A phenylalanine juts from a helix of bacterial ribosomal RNA small subunit methyltransferase G, offering a greasy ring on a surface rich in threonines and charged side chains. That surface is the target for a 94-residue minibinder. All structures and binding effects described here are computed predictions, not laboratory measurements.

Target sequence: MDIAAALWHAFAKEAELTETQLRTFQTYYFLLVKWNKKHNLTAITDLEEVINYHFLDSLMLGKHHDMSTVKMLADIGTGAGFPALPLKIKYPHLALVLVEVTEKKCEFLRLVTKTFGMKEVEIVSLDWRTFVRKTNYPLDLICARASLQPEDLMHMFKTSSPYREATLVYWAADGWEPDEKEKKFLLKEDRYRVGEKRRKYVFFKQQNKPD

Starting binder: DKKRDEDVAPGQISPAFKNIAQIVIDAIEPFFNEGDYDDMREYALMNVRSFKADPQNEKFKKELEKLEKEINKLPADVIFKKLIKFFKKVRDFK

Modelled complex:
């Protein structure tokens, strides 16, 4: 078994993928690398790093949140589709709203979603504040990874926001800490490891804090 | 807990392999249309070898062996058409 085959095998085992899901991730990787040569979609193109820092980093959410409760998910600044597209591969029932302002990234998102025949995926080319003001999707979960600061994301919890009742999941470095304004929405933090990195999911929600 | 997509009746192709065949069709079309022929060949060869290695595809073994030999030998437009025809045959197999 060569190195690439071993990496894919370990990924499939850790993420508990079906054969079809594994093949979908392999195809996603090929599309990502080939498209990235033309458009610089991501800094990370090494196979092991993509598996750990894009695919697994996205999918570990399922170990910390019951994804069967999520009908519609938005991904703010989704980029090349992380975390939303890995989650859609693992959890096909999800409806997605992919928020991305860069047209070349939107073109890549259309290529990937068309290639996999993904249904119920909408690509929205708006910035975050405009998205909150001009849209009203029935979102259960809002995801943000590495693009916006939580201070800006907290705008969703304002009284006039249609997204006030949604849960926000923020992908954070292990050492990240919320400020006092953000703490009042803090629901929980869940630490995890991918490759050599320690990370955490930070969940925010409008309500009384649990004890 | 890894599992196969579904159990397969004797002489049938699993729904997983039919789904994978459609993924291959949809992936190689952009490579071909953009002139990325080496990428097309590399991706297709990986899939042909994977299909050939699985006993469920025994009825296609000779076609898969022929494709494996031809992928890096035939002109890109010729092998593209052969690959599309073959994977559609798998996708649509009763």
């Amino acid at each position: 078994m060569d190195i690439a085959a071993a990496l894919w095998h370990a990924f499939a085992k850790e993420a508990e993928l079906t054969e079809t899901q594994l093949r979908t991730f392999q195809t996603y990787y090929f599309l990502l690398v080939k498209w990235n040569k033309k458009h610089n979609l991501t800094a990370i193109t090494d196979l092991e790093e993509v598996i750990n820092y894009h695919f697994l980093d996205s999918l570990m959410l399922g170990k910390h949140h019951d994804m069967s409760t999520v009908k519609m998910l938005a991904d703010i600044g989704t980029g090349a589709g992380f975390p939303a597209l890995p989650l859609k591969i693992k959890y096909p029932h999800l409806a997605l709203v992919l928020v991305e302002v860069t047209e070349k990234k939107c073109e890549f998102l259309r290529l990937v979603t068309k290639t996999f025949g993904m249904k119920e995926v909408e690509i929205v080319s708006l910035d975050w504040r405009t998205f909150v003001r001009k849209t009203n999707y029935p979102l259960d979960l809002i995801c943000a990874r590495a693009s916006l600061q939580p201070e800006d994301l907290m705008h969703m919890f304002k009284t006039s926001s249609p997204y006030r009742e949604a849960t926000l999941v923020y992908w954070a470095a292990d050492g990240w800490e919320p400020d006092e304004k953000e703490k009042k929405f803090l629901l929980k933090e869940d630490r995890y490891r991918v490759g050599e990195k320690r990370r955490k999911y930070v969940f925010f929600k409008q309500q009384n804090k649990p004890d | 807990d890894k599992k196969r997509d579904e159990d397969v009746a004797p002489g049938q192709i699993s729904p997983a392999f039919k789904n994978i065949a459609q993924i291959v069709i949809d992936a190689i079309e952009p490579f071909f249309n953009e002139g990325d022929y080496d990428d097309m060949r590399e991706y297709a060869l990986m899939n042909v070898r994977s299909f050939k290695a699985d006993p469920q595809n025994e009825k296609f073994k000779k076609e898969l062996e022929k494709l494996e030999k031809e992928i890096n030998k035939l002109p890109a437009d010729v092998i593209f058409k052969k690959l599309i025809k073959f994977f559609k045959k798998v996708r649509d197999f009763k």

Two binder helices lie across the target's Arg23, Thr27, Phe30 and Lys34, while a loop near the binder's N terminus reaches target Thr18 and Thr20. Each candidate makes substitutions in the baseline, the best binder so far, and is compared with it.

Q: Binder Lys2, in the N-terminal loop, makes no lasting target contact. Is Lys2Ile a gain-of-affinity substitution?

A: Yes, predicted affinity improves, and Ile2 joins the baseline. It rests against target His9, Ala12 and Glu19, probably anchoring the loop. Binder Asp1 gains a backbone hydrogen bond to target Lys13, while target Glu19 pairs backbones with binder Lys3 and forms a salt bridge with binder Arg4.

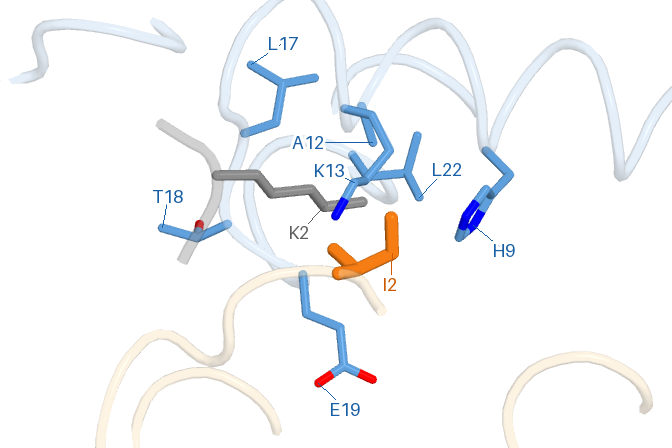
Lys2Ile near target His9, Ala12 and Glu19, with the old binder overlaid on the new pose, the old side chain gray, the new orange and target residues blue. The close-ups each come from a single predicted structure, whose polar contacts are dashed; the discussion ignores those that don't recur across predictions.

Q: Binder Arg4 now pairs with target Glu19. Does Arg4Pro give better affinity than the baseline has?

A: No, predicted affinity is about equal, so Arg4 stays. Proline makes no steady contact, but its stiffness may offset the lost salt bridge.

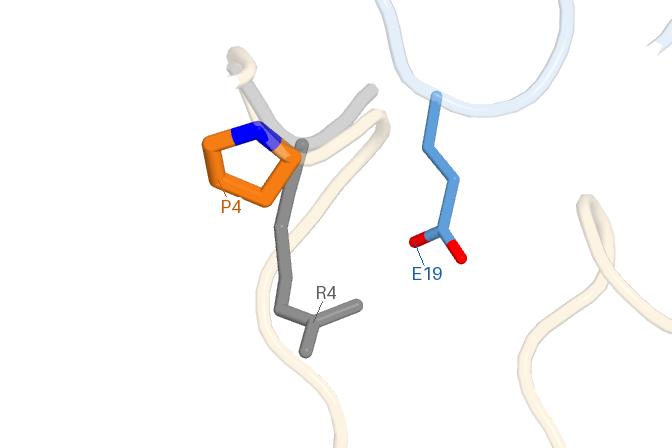
Arg4Pro beside target Glu19.

Q: Ile20, in the binder's first helix, lies against target Thr20 and Arg23. Does Ile20Lys compromise recognition?

A: Yes, predicted recognition suffers severely, and the binder cannot be placed reliably. A positive charge beside the target's Arg23 is the likely trouble.

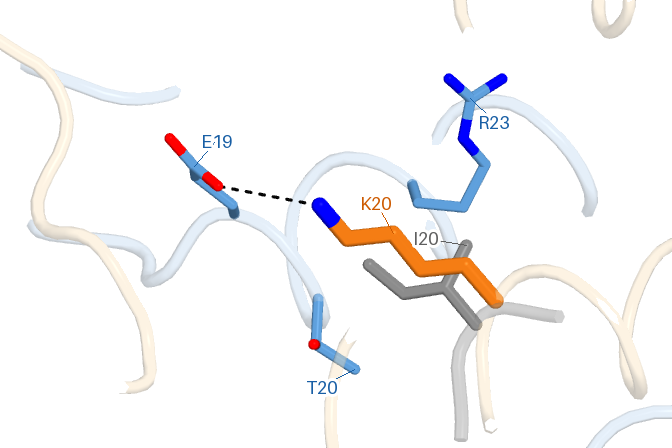
Ile20Lys with target Glu19, Thr20 and Arg23.

Q: On the same helix, binder Ile23 touches target Thr27 and Phe116, and binder Phe31 touches target Phe30 and Lys34. Is Ile23Ser/Phe31Tyr tolerated without loss of affinity?

A: No, much of the predicted affinity is lost, and no convincing complex emerges. Both substitutions put hydroxyls into nonpolar contacts, which may be costly, but neither can be blamed alone.

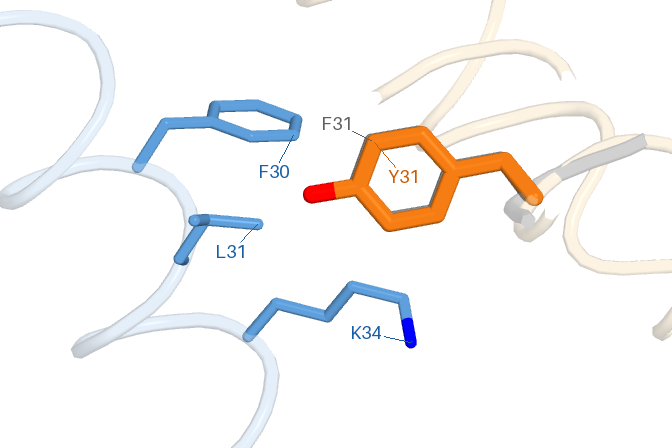
Phe31Tyr near target Phe30, Leu31 and Lys34, with the candidate overlaid on the earlier pose.

Q: Tyr43, in the binder's second helix, hydrogen-bonds to target Thr27 and leans on that residue and Phe30. Is the binder improved by Tyr43Arg?

A: It appears not; modelled binding worsens sharply, leaving the pose uncertain. A flexible, charged chain presumably cannot replace a ring that both packs and positions a hydroxyl.

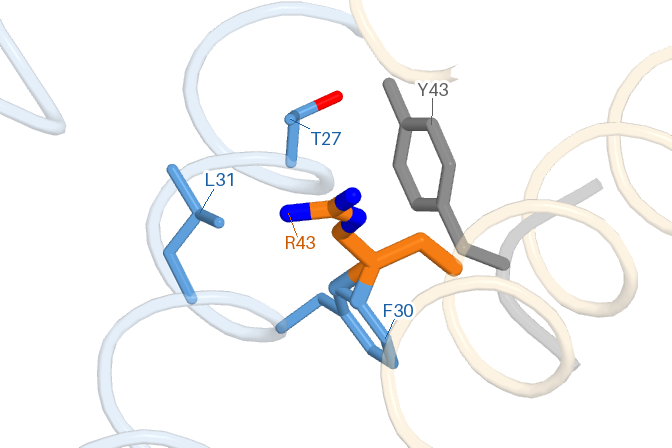
Tyr43Arg with target Thr27, Phe30 and Leu31.

Q: Farther along that helix, binder Ser50 hydrogen-bonds to target Arg23. Is Ser50Glu a gain-of-affinity substitution?

A: No, computed affinity is essentially unchanged, and Ser50 stays. Glutamate meets the arginine with a salt bridge, packing and a backbone hydrogen bond, but the cost of drawing charges out of water may cancel the benefit.

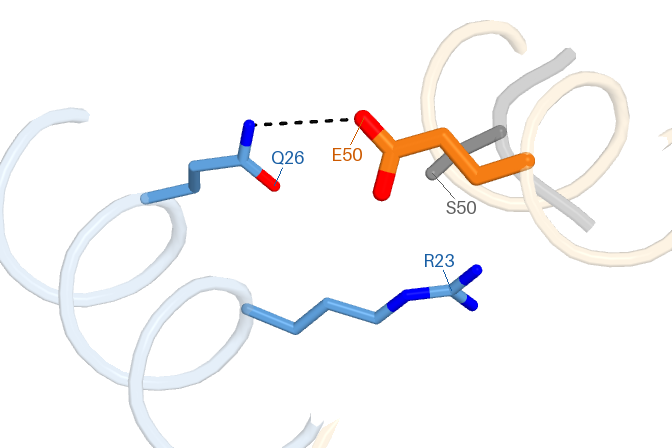
Ser50Glu beside target Arg23 and Gln26.

Q: Binder Tyr43 still spans target Thr27 and Phe30. Does Tyr43Val give better affinity than the baseline has?

A: No, predicted affinity is far poorer, with no dependable pose. Valine is nonpolar but short and lacks a hydroxyl, suggesting that greasiness alone is insufficient here.

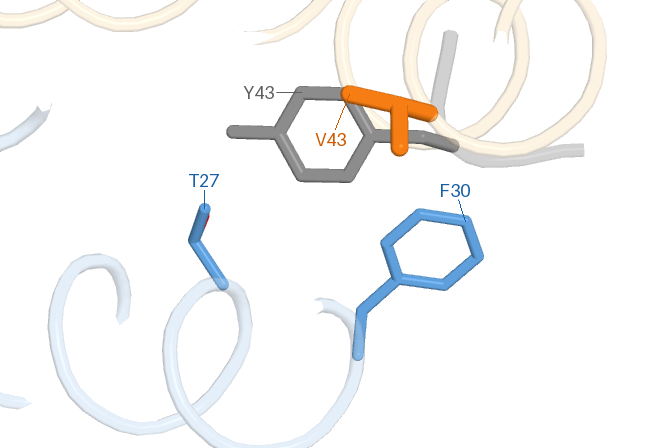
Tyr43Val with target Thr27 and Phe30.

Q: Asp5, in the binder's loop, touches target Thr18 and hydrogen-bonds to it, to Thr20 and to the Thr20 backbone. Does Asp5Thr compromise recognition?

A: Yes, modelled recognition is weaker. Threonine holds none of these contacts steadily, probably because one hydroxyl cannot stand in for a carboxylate that accepts several hydrogen bonds.

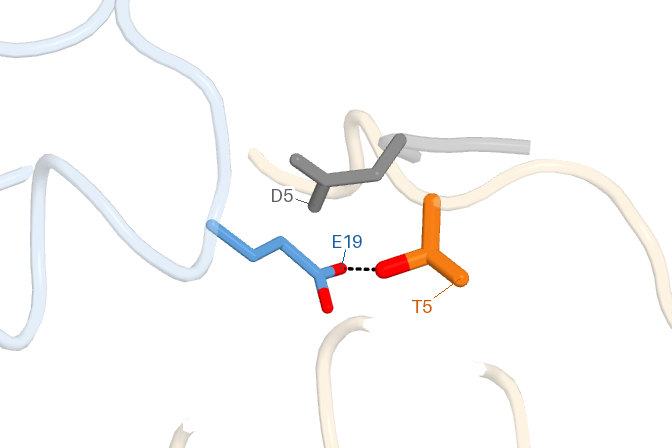
Asp5Thr near target Glu19, with the old binder overlaid on the new pose.

Q: Binder Lys3 pairs its backbone with that of target Glu19. Is Lys3Leu tolerated without loss of affinity?

A: Yes, with predicted affinity about the same, so the baseline stands. Leucine keeps that pairing, adds another with target Leu17 and lies along target Glu16, Leu17 and Thr18. However, binder Ile2 loses target His9, perhaps offsetting the gains.

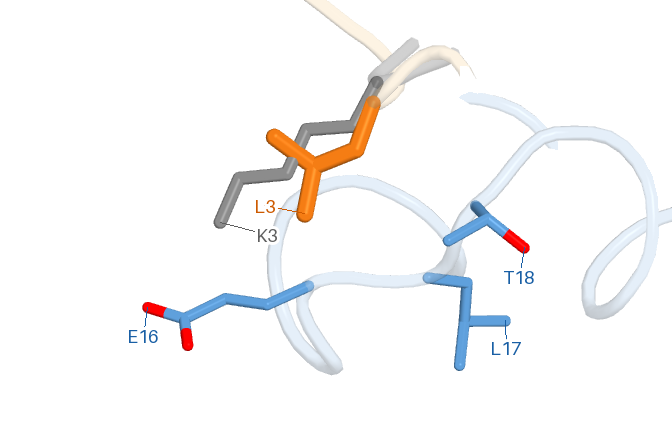
Lys3Leu alongside target Glu16, Leu17 and Thr18.

Q: Binder Asp5 links target Thr18 and Thr20. Is the binder improved by Asp5Asn?

A: It appears not; predicted binding worsens. Asparagine retains only a hydrogen bond to target Thr20. Since its shape is so similar, the charged carboxylate seems to be what suits the start of this target helix.

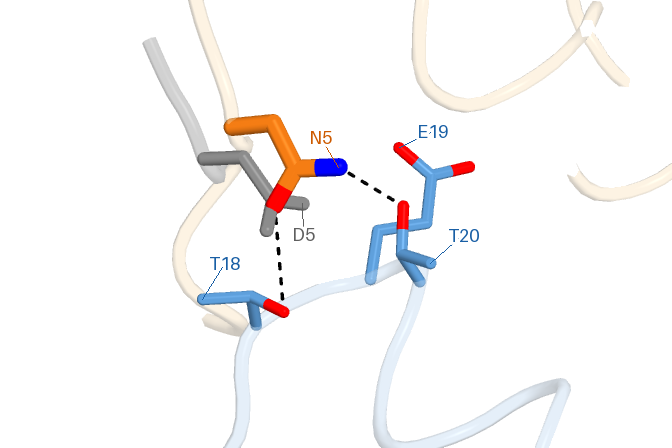
Asp5Asn with target Thr18, Glu19 and Thr20.

Q: Binder Ile20 rests on target Thr20 and Arg23. Is Ile20Asp a gain-of-affinity substitution?

A: No, computed affinity hardly moves, and Ile20 stays. Aspartate touches both residues, hydrogen-bonding to the threonine and forming a salt bridge with the arginine. This suggests that lysine's problem is the sign of its charge.

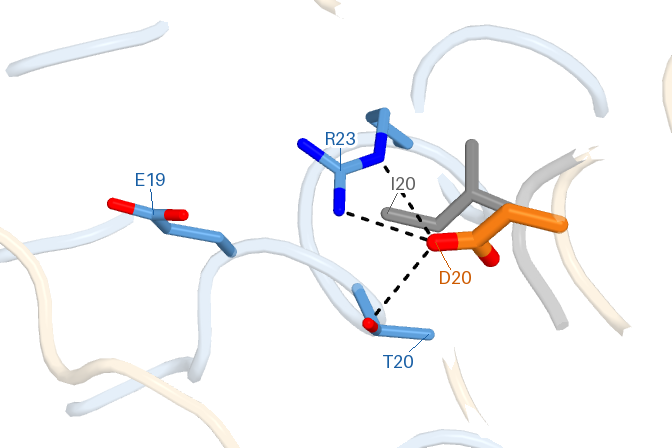
Ile20Asp near target Glu19, Thr20 and Arg23.

Q: Binder Ile23 nestles against target Thr27 and Phe116. Does Ile23Tyr give better affinity than the baseline has?

A: No, expected affinity is much poorer, and the binder's placement becomes unreliable. The long aromatic side chain may not fit this space.

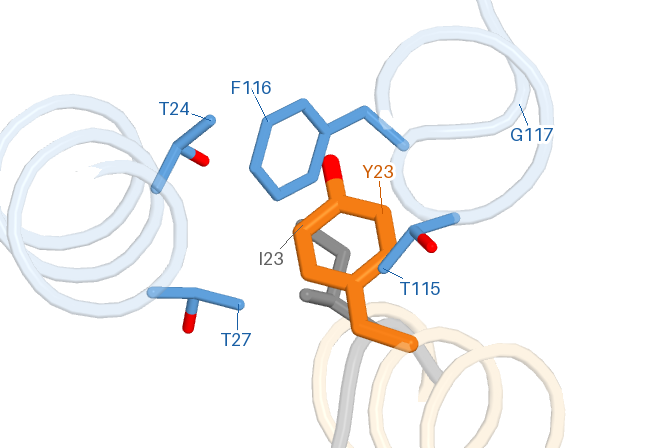
Ile23Tyr among target Thr24, Thr27, Thr115 and Phe116.

Q: Binder Phe31 contacts target Phe30 and Lys34, and Asp39, on the binder's second helix, touches the same lysine. Does Phe31Val/Asp39Ala compromise recognition?

A: No, predicted recognition improves greatly, and both enter the baseline. Val31 touches target Phe30, Lys34 and Trp35, Ala39 meets target Phe30, and binder Pro30 reaches target Trp35. Smaller nonpolar side chains may let the helices settle more snugly, outweighing a lost salt bridge between binder Asp36 and target Lys38. The credit belongs to the pair.

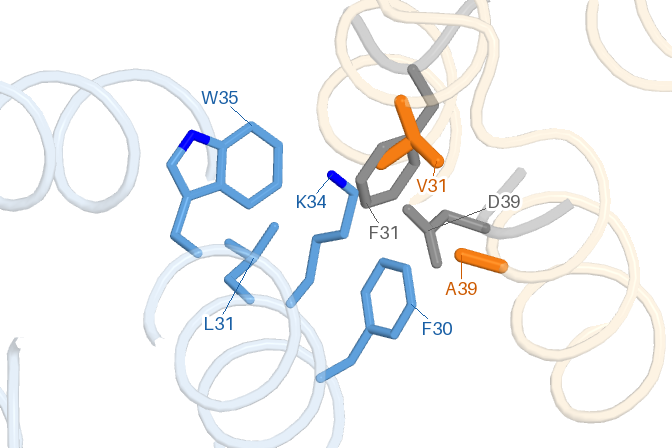
Phe31Val/Asp39Ala with target Phe30, Leu31, Lys34 and Trp35.

Q: Phe51, in the binder's second helix, only grazes target Arg23. Is Phe51Tyr tolerated without loss of affinity?

A: No, predicted affinity falls. Tyrosine finds no stable target contact, and binder Asp54 loses its salt bridge to target Arg23, so the harm may be indirect.

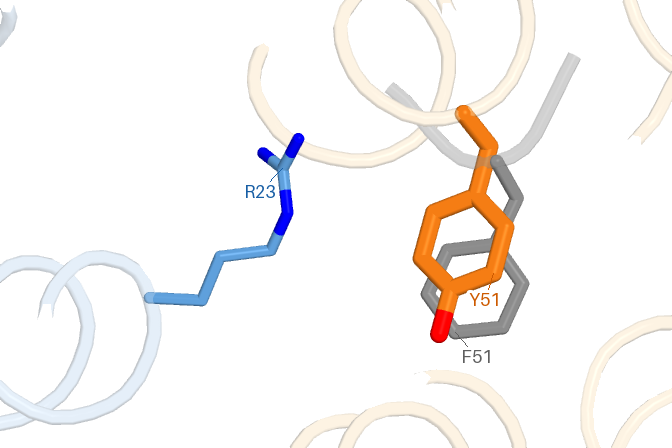
Phe51Tyr near target Arg23.

Q: Back in the loop, binder Arg4 forms a salt bridge with target Glu19. Is the binder improved by Arg4Ser?

A: It appears not; modelled binding worsens. Serine loses the bridge and merely brushes target Thr18. Proline gives up the same bridge without penalty on an earlier baseline, so loop flexibility or the changed background may also matter.

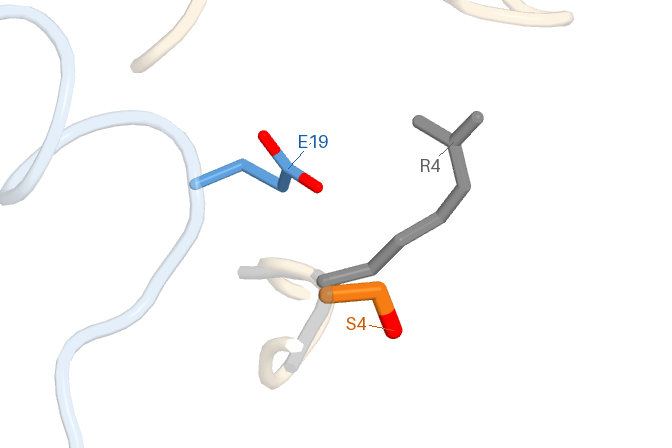
Arg4Ser beside target Glu19.

Q: Pro30, in the binder's first helix, touches target Trp35. Is Pro30Tyr a gain-of-affinity substitution?

A: Yes, predicted affinity improves, and Tyr30 is carried forward. Its ring reaches target Leu31, Trp35 and Leu111. Covering this nonpolar patch probably outweighs the loss of binder Val31's contact with the tryptophan and of binder Glu34's salt bridge to target Lys34. Removing proline may also steady the helix.

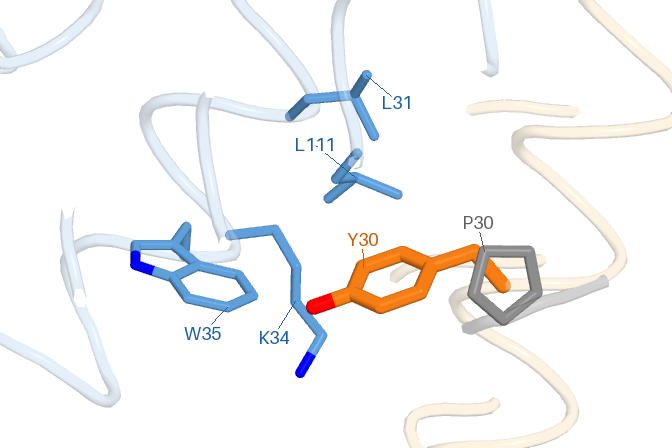
Pro30Tyr with target Leu31, Lys34, Trp35 and Leu111.

Q: Binder Ile23 now touches target Thr27, Thr115 and Phe116. Does Ile23His give better affinity than the baseline has?

A: No, computed affinity is poorer. Histidine keeps the latter two contacts and hydrogen-bonds to the backbone of target Phe116, but lets go of Thr27. A compact nonpolar fit seems worth more than the added bond.

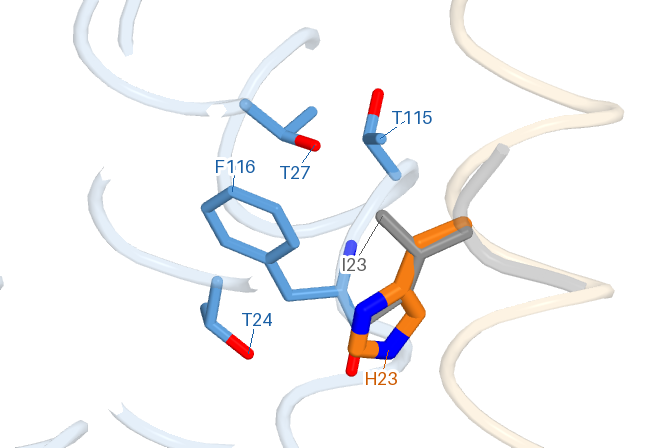
Ile23His among target Thr24, Thr27, Thr115 and Phe116.

Q: Binder Ile20 still lies against target Thr20 and Arg23. Does Ile20Phe compromise recognition?

A: No, predicted recognition improves, and Phe20 is kept. Its only steady partner is target Arg23, so the contacts alone do not explain the gain. An aromatic face may suit arginine's flat, positive group.

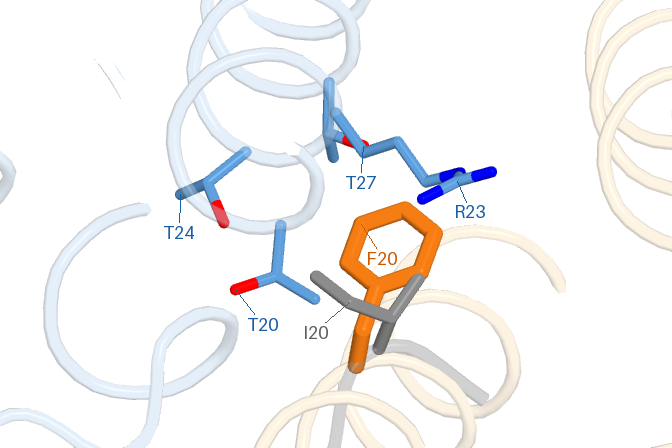
Ile20Phe near target Thr20, Arg23, Thr24 and Thr27.

The best design overall carries Lys2Ile/Ile20Phe/Pro30Tyr/Phe31Val/Asp39Ala. It is predicted to bind far better than the starting binder, with a confidently modelled interface.

Final binder: DIKRDEDVAPGQISPAFKNFAQIVIDAIEYVFNEGDYDAMREYALMNVRSFKADPQNEKFKKELEKLEKEINKLPADVIFKKLIKFFKKVRDFK

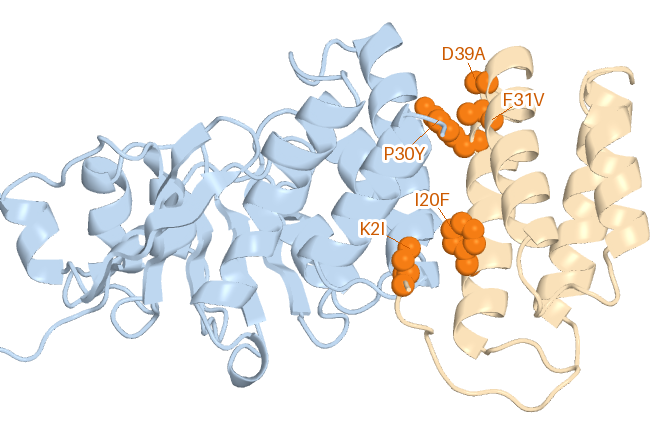
The whole final complex, with the target pale blue, the binder pale orange and side chains that differ from the start as orange spheres.

Against this target, the predictions favor nonpolar side chains sized to their surroundings. The binder's Tyr30 covers the patch around target Trp35, while the small pair Val31 and Ala39 accommodates target Phe30. Around target Thr27, the preference is for a compact isoleucine at binder position 23 and tyrosine's ring and hydroxyl at 43. An aromatic ring at binder position 20 suits target Arg23. The binder's loop does best with a nonpolar anchor at 2 and aspartate at 5, with arginine retained at 4.

In the binder, the predictions argue against positive charge at 20, rings at 23, arginine or valine at 43, tyrosine at 51, serine at 4 and loss of the carboxylate at 5. Extra salt bridges to target Arg23 from binder positions 20 or 50 are tolerated but bring no predicted gain.